# Nanobody variants against the toxin RelE

The binder covers a mostly helical surface of the addiction module toxin RelE from Alphaproteobacteria, where aromatic and aliphatic side chains lie among charged ones.

Target sequence: MRIAWSPSALRDFARIYDYISAFNPMAACEMAERLRDAADSLRDFPERGRPIAQGRRELPVIWPYVIRYRIKEATVQILRVRHGRQHPLS

Starting nanobody (VHH): QVQLVESGGGMVQPGGSLRLSCAASGFPLLFSLMSWVRRAPGKGPEWVSSINGLLDTTLYADSVKGRFTISRDNAKNTLYLQMNSLKPEDTALYYCAKPSFRGGEEFYDWGQGTQVTVSS

Predicted complex (target, then binder):
Amino acid sequence: MRIAWSPSALRDFARIYDYISAFNPMAACEMAERLRDAADSLRDFPERGRPIAQGRRELPVIWPYVIRYRIKEATVQILRVRHGRQHPLS
Amino acid sequence: QVQLVESGGGMVQPGGSLRLSCAASGFPLLFSLMSWVRRAPGKGPEWVSSINGLLDTTLYADSVKGRFTISRDNAKNTLYLQMNSLKPEDTALYYCAKPSFRGGEEFYDWGQGTQVTVSS
């Protein structure tokens, strides 16, 4: 599978990096690398994210951030990187 | 403190080539979303290309796809735009741009721009 980042997802990525970097530059770099690695894992495991509405999926990376994506024509399209909601564990 | 300095513009004939440079300081280029934006005479800004080095991702406007190549050199903290097969329509002031996000608002840091003129 090919990974394609949408313009919106690239801006989400930049916004998250900037936000964290203002407080802790090392943590910002670590988060950026985790987001990249999580998205790259979808090359081999495109269906690992949970289904959501409109044929999209969400993959948790590190709370509270999730990757929202869609699978189309042998391409994983990264649509957004967003602030998710914590799911109850019990 | 973010600083962006564009260079490499000039006059060329149609079909010619130029390589623009953007020297960046105050932030690591690898993790940043960087863009080239141009302003033609009498027109507003037009997005040309973007790159994120960590994600190994480049995007191009349809009008330049196949002719322009965005790249970076992390050791020099420098962004490039290789422009081939230039047309008169490419005549513009070219800027590199970095988005910054503060208080939920998006701001851009720009350089002063470098002029590209394509004419016979």
């Amino acid at each position: 599978m090919r990974i394609a980042w949408s313009p919106s997802a690239l801006r989400d990525f930049a916004r998250i990096y900037d936000y964290i970097s203002a407080f802790n530059p090392m943590a910002a770099c670590e988060m950026a690398e985790r987001l990249r690695d999580a998205a790259d894992s979808l090359r081999d495991f495109p269906e690992r994210g949970r289904p959501i509405a409109q044929g999209r999926r969400e993959l948790p990376v590190i709370w509270p951030y999730v990757i929202r994506y869609r699978i189309k024509e042998a391409t994983v399209q990264i649509l957004r990187v967003r602030h998710g909601r914590q799911h109850p564990l019990s | 403190q973010v600083q962006l300095v564009e260079s490499g513009g000039g006059m060329v004939q149609p079909g010619g080539s130029l390589r623009l440079s953007c020297a960046a300081s105050g932030f690591p280029l690898l993790f940043s979303l960087m863009s080239w934006v141009r302003r033609a005479p009498g027109k507003g800004p037009e997005w040309v290309s973007s790159i994120n080095g960590l994600l190994d991702t480049t995007l191009y406007a349809d009008s330049v796809k196949g002719r322009f190549t965005i790249s970076r050199d992390n050791a020099k903290n420098t962004l490039y735009l290789q422009m081939n097969s230039l047309k008169p329509e490419d005549t513009a002031l070219y800027y590199c741009a970095k988005p910054s996000f503060r208080g939920g608002e998006e701001f851009y840091d720009w350089g002063q721009g470098t002029q590209v003129t394509v004419s016979s």

All structures and outcomes here are computed predictions rather than measurements, and real binding may differ. Residues are numbered sequentially along each chain, not by an antibody scheme.

## Loop contacts with the target helices

Set against the starting design, the first running best, the F31G variant is predicted to bind far more weakly. Phe31 in the binder's CDR1 loop rests against target Tyr17, Cys29 and Ala32. Glycine has no side chain to cover this patch, which probably explains why the variant has no reliable predicted placement.

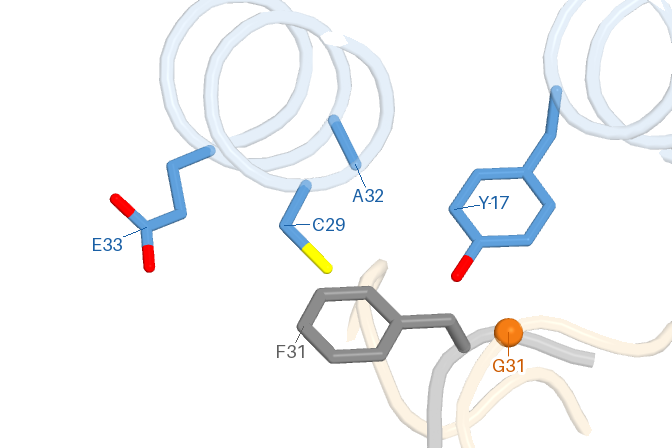
F31G is shown with the old side chain in gray, the new residue in orange, and target Tyr17, Cys29, Ala32 and Glu33 in blue. Only one of the repeated predictions is pictured each time, with dashes for its possible hydrogen bonds; the description keeps to bonds found in a majority of the models.

With L54M, the binder is predicted to hold the target more loosely. Leu54 in CDR2 lies against target Ala32, Glu33 and Arg36, whereas methionine keeps Arg36 and trades the others for Phe13. Both side chains are hydrophobic, so shape or flexibility may account for the difference.

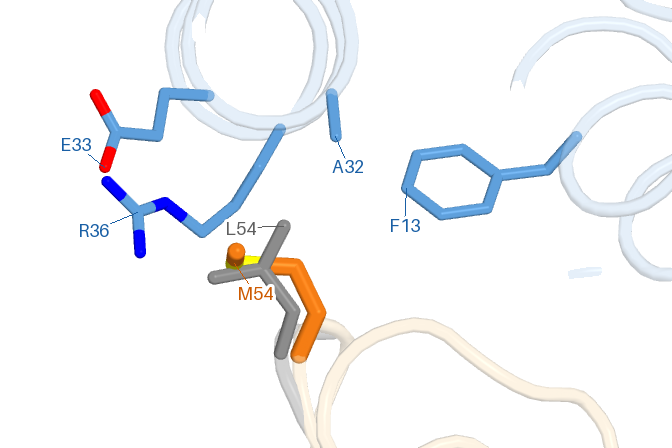
L54M is shown beside target Phe13, Ala32, Glu33 and Arg36.

Given F101K, the model expects greatly diminished binding. Phe101 in CDR3 covers target Ala14, Arg15 and Asp18, and its backbone forms a hydrogen bond with Asp18. With lysine, no dependable complex emerges, perhaps because the flat ring is lost and a positive charge arrives near Arg15.

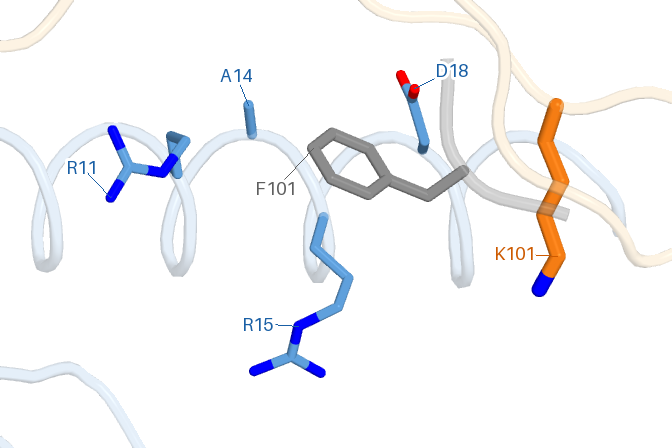
F101K is overlaid on the earlier pose, with target Arg11, Ala14, Arg15 and Asp18.

E106W is expected to render the binder far less potent at binding than the running best. Glu106 in CDR3 only grazes target Arg11, yet tryptophan leaves the binder's placement uncertain. That slight contact does not explain so large a loss.

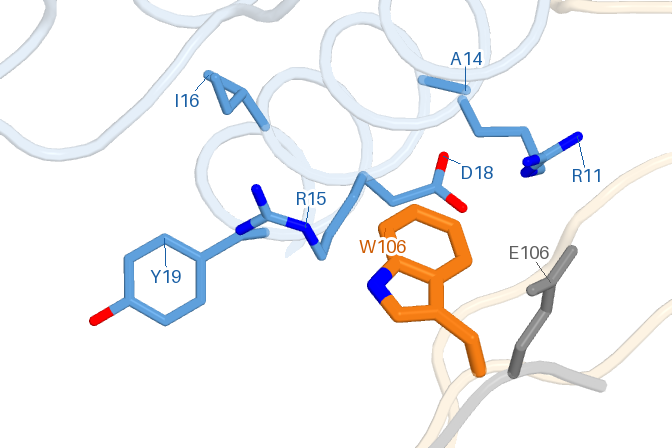
E106W is overlaid on the earlier pose, with target Arg11, Ala14, Arg15, Ile16, Asp18 and Tyr19.

The prediction flags E106Y as probably much looser than the running best. Tyrosine replaces the same glutamate at the edge of target Arg11, and again no trustworthy arrangement results. Both changes may remove a useful negative charge near target Arg11 and Arg15, although ring bulk could also be responsible.

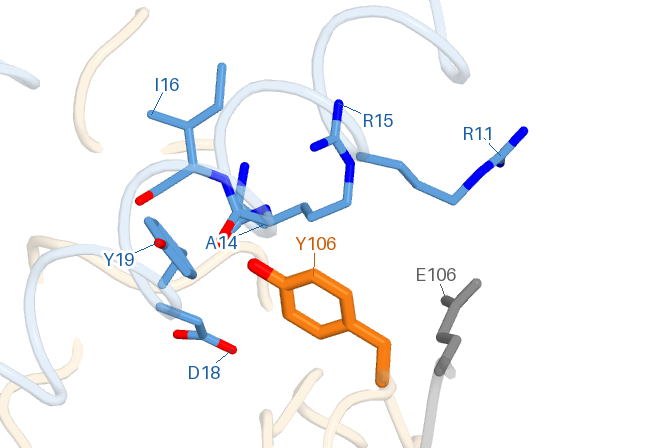
E106Y is overlaid on the earlier pose, with target Arg11, Ala14, Arg15, Ile16, Asp18 and Tyr19.

In predicted binding, L55H makes the binder markedly inferior to the running best. Leu55 in CDR2 nestles against target Trp5, on a strand, and Phe13 and Arg36, on helices. The histidine variant cannot be placed with confidence, suggesting that a polar ring suits this largely aromatic site poorly.

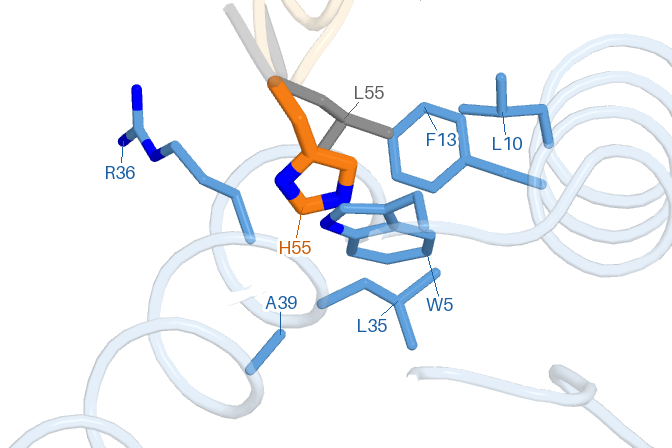
L55H is overlaid on the earlier pose, with target Trp5, Leu10, Phe13, Leu35, Arg36 and Ala39.

Compared with the running best, the F101Y variant has about the same computed binding. Tyrosine preserves the packing against target Ala14, Arg15 and Asp18, along with the backbone hydrogen bond. The hydroxyl appears to add little, and the binder keeps Phe101.

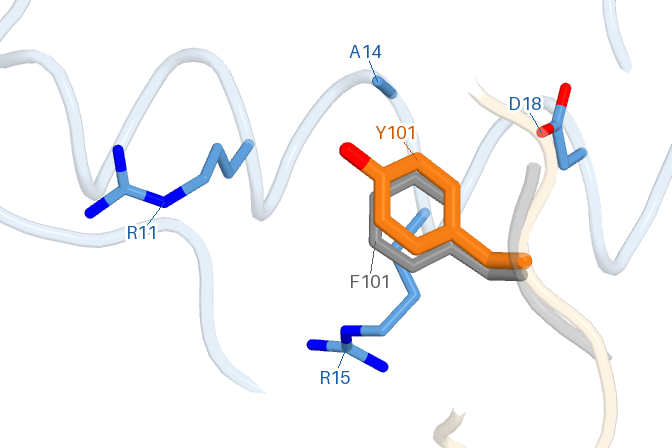
F101Y is shown beside target Arg11, Ala14, Arg15 and Asp18.

## The leucines of CDR1 and CDR2

For L33Y, the prediction is much looser binding. Leu33 in CDR1 contacts target Leu10 and Arg11, as does tyrosine, and binder Leu54 gains contact with target Phe13. These contacts do not explain the loss, though the larger ring may be hard to accommodate.

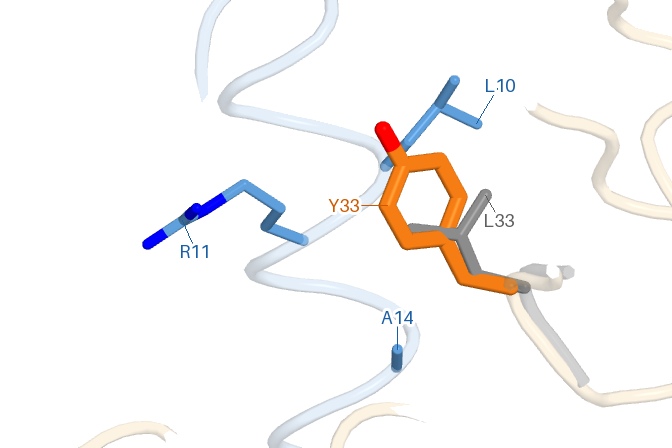
L33Y is shown beside target Leu10, Arg11 and Ala14.

With L54Q, binding is expected to fall sharply. Glutamine reaches target Phe13 but gives up leucine's contacts with target Ala32, Glu33 and Arg36. It fares worse than the similarly sized methionine, which suggests a preference for a nonpolar side chain.

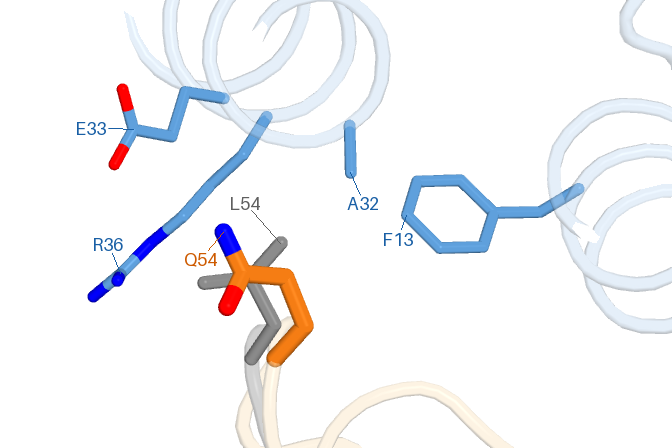
L54Q is shown beside target Phe13, Ala32, Glu33 and Arg36.

L54D is predicted to leave the binder far weaker than the running best. Leucine's packing gives way to a complex too uncertain to interpret. Although target Arg36 is nearby, aspartate would bring a negative charge close to target Glu33 and remove hydrophobic surface, either of which could be costly.

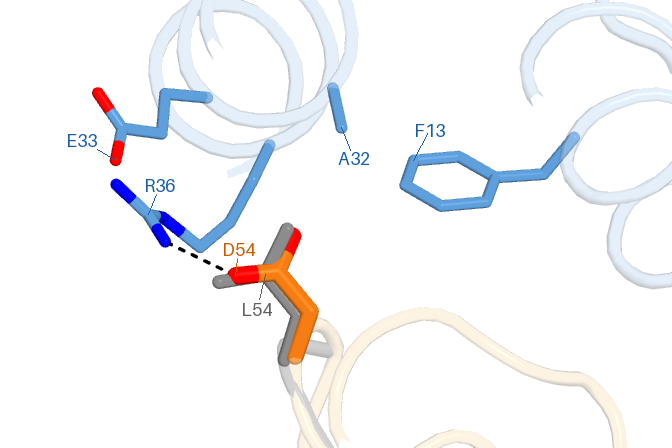
L54D is shown beside target Phe13, Ala32, Glu33 and Arg36.

L33D registers in the model as probably far looser than the running best. Leucine lies against target Leu10 and Arg11, while the aspartate variant has no well-defined binding position. Any attraction to Arg11 apparently fails to offset the cost of placing a charge beside Leu10.

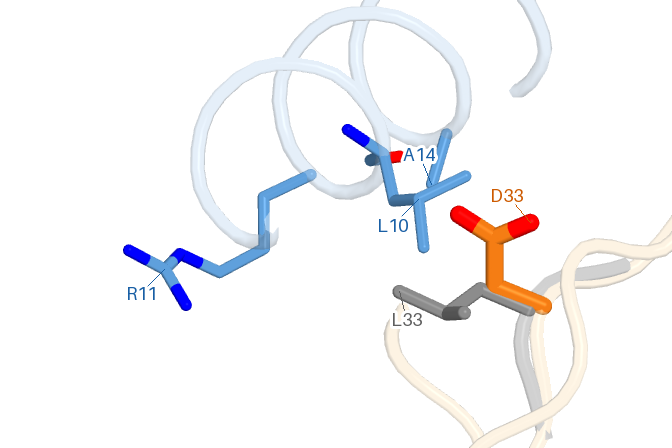
L33D is overlaid on the earlier pose, with target Leu10, Arg11 and Ala14.

In terms of modelled binding, L55N puts the binder far below the running best. Asparagine, like histidine, yields no convincing complex when it replaces the leucine against target Trp5, Phe13 and Arg36. Together, these variants point to a need for hydrophobic packing here. The starting design remains the running best.

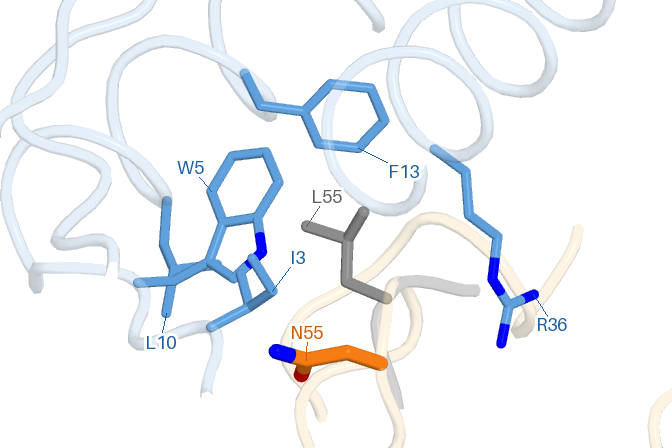
L55N is shown beside target Ile3, Trp5, Leu10, Phe13 and Arg36.

## The target helix from Leu10 to Arg15

Set against the running best, the P99D variant has superior predicted binding. Pro99 in CDR3 only brushes target Asp18, whereas aspartate lies against target Arg11 and forms a salt bridge with Arg15. Elsewhere, binder Pro28 gains contact with target Tyr17, binder Asn52 and Leu54 meet target Phe13, and binder Phe101 loses target Ala14. Charge pairing is a plausible source of the gain, though replacing a rigid proline may also let the interface resettle. P99D is carried forward.

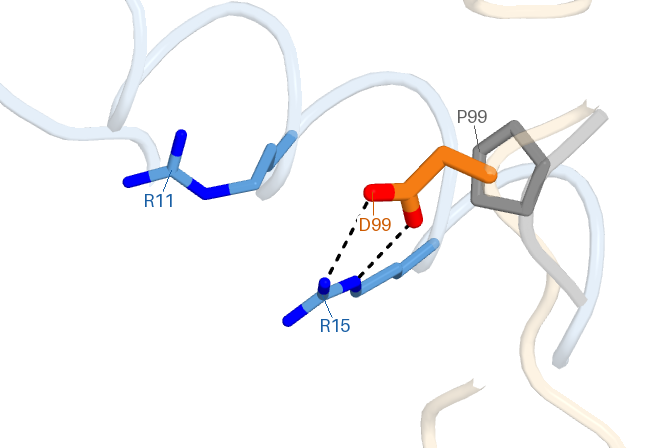
P99D is shown beside target Arg11 and Arg15.

With L54F added, the binder is predicted to hold the target more tightly than with P99D alone. Leucine and phenylalanine both contact target Phe13, Ala32, Glu33 and Arg36. The broad, rigid ring may fill this site more completely, consistent with the poorer results for flexible methionine and the polar replacements. P99D/L54F becomes the running best.

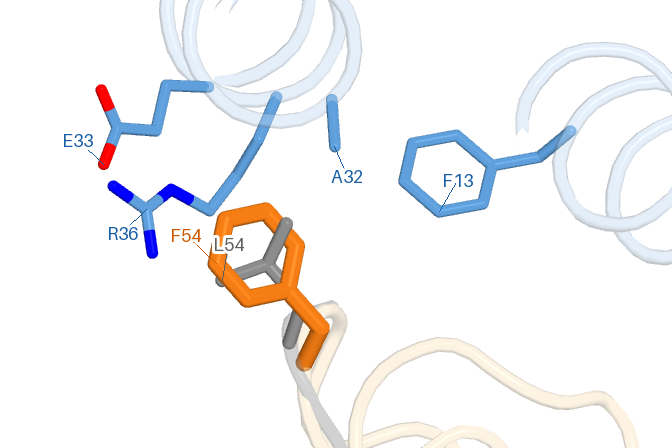
L54F is shown beside target Phe13, Ala32, Glu33 and Arg36.

Given N52L, the model expects improved binding. In the running best, Asn52 in CDR2 makes only marginal contact with target Leu10 and Phe13, whereas leucine settles against both. A hydrocarbon side chain presumably matches these nonpolar neighbors better than an amide of similar size. N52L is retained.

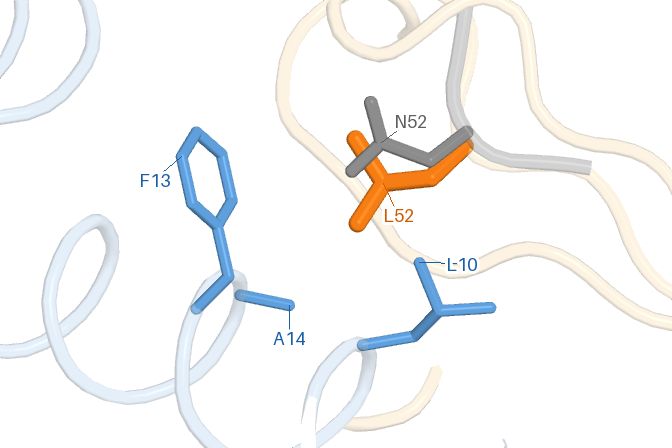
N52L is shown beside target Leu10, Phe13 and Ala14.

L33K is expected to render binding much weaker than that of the running best. Replacing the leucine next to target Leu10 and Arg11 leaves no reliable placement. Repulsion from Arg11 may contribute, but aspartate and tyrosine also fare badly, so a compact hydrophobic fit is the likelier requirement.

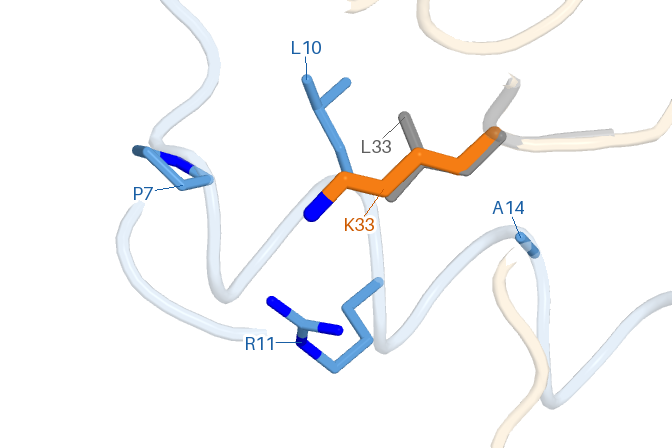
L33K is overlaid on the earlier pose, with target Pro7, Leu10, Arg11 and Ala14.

## The interface as a whole

The best design overall is N52L/L54F/P99D. It is predicted to bind far better than the starting design, and its interface is modelled with confidence.

Final sequence: QVQLVESGGGMVQPGGSLRLSCAASGFPLLFSLMSWVRRAPGKGPEWVSSILGFLDTTLYADSVKGRFTISRDNAKNTLYLQMNSLKPEDTALYYCAKDSFRGGEEFYDWGQGTQVTVSS

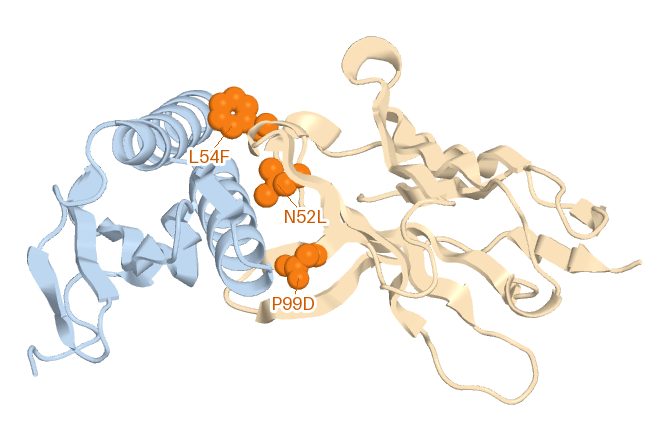
The final complex is shown with the target in pale blue, the binder in pale orange, and the side chains changed by N52L/L54F/P99D as orange spheres.

The predictions favor a binder that covers the target's nonpolar surface with CDR1 and CDR2. Binder Phe31 supplies a ring against target Tyr17, Cys29 and Ala32, and binder Leu33 supplies a compact aliphatic group against target Leu10 and Arg11. Binder Leu52, Phe54 and Leu55 cluster around target Phe13, with Leu55 also reaching target Trp5. Binder Pro28, Thr57 and Leu59 add further contacts, but their importance is untested.

In CDR3, the predictions favor complementary charges beside an aromatic ring. Binder Asp99 and Glu106 both form salt bridges with target Arg15 in the final complex, while binder Lys98, which is never varied, pairs with target Asp18. Binder position 101 accepts phenylalanine or tyrosine.

On the binder, the predictions argue against removing the side chain at 31, placing a charge or tyrosine at 33, and introducing polar residues at 54 or 55. They also disfavor lysine at 101, large aromatic residues at 106 and, less strongly, methionine at 54.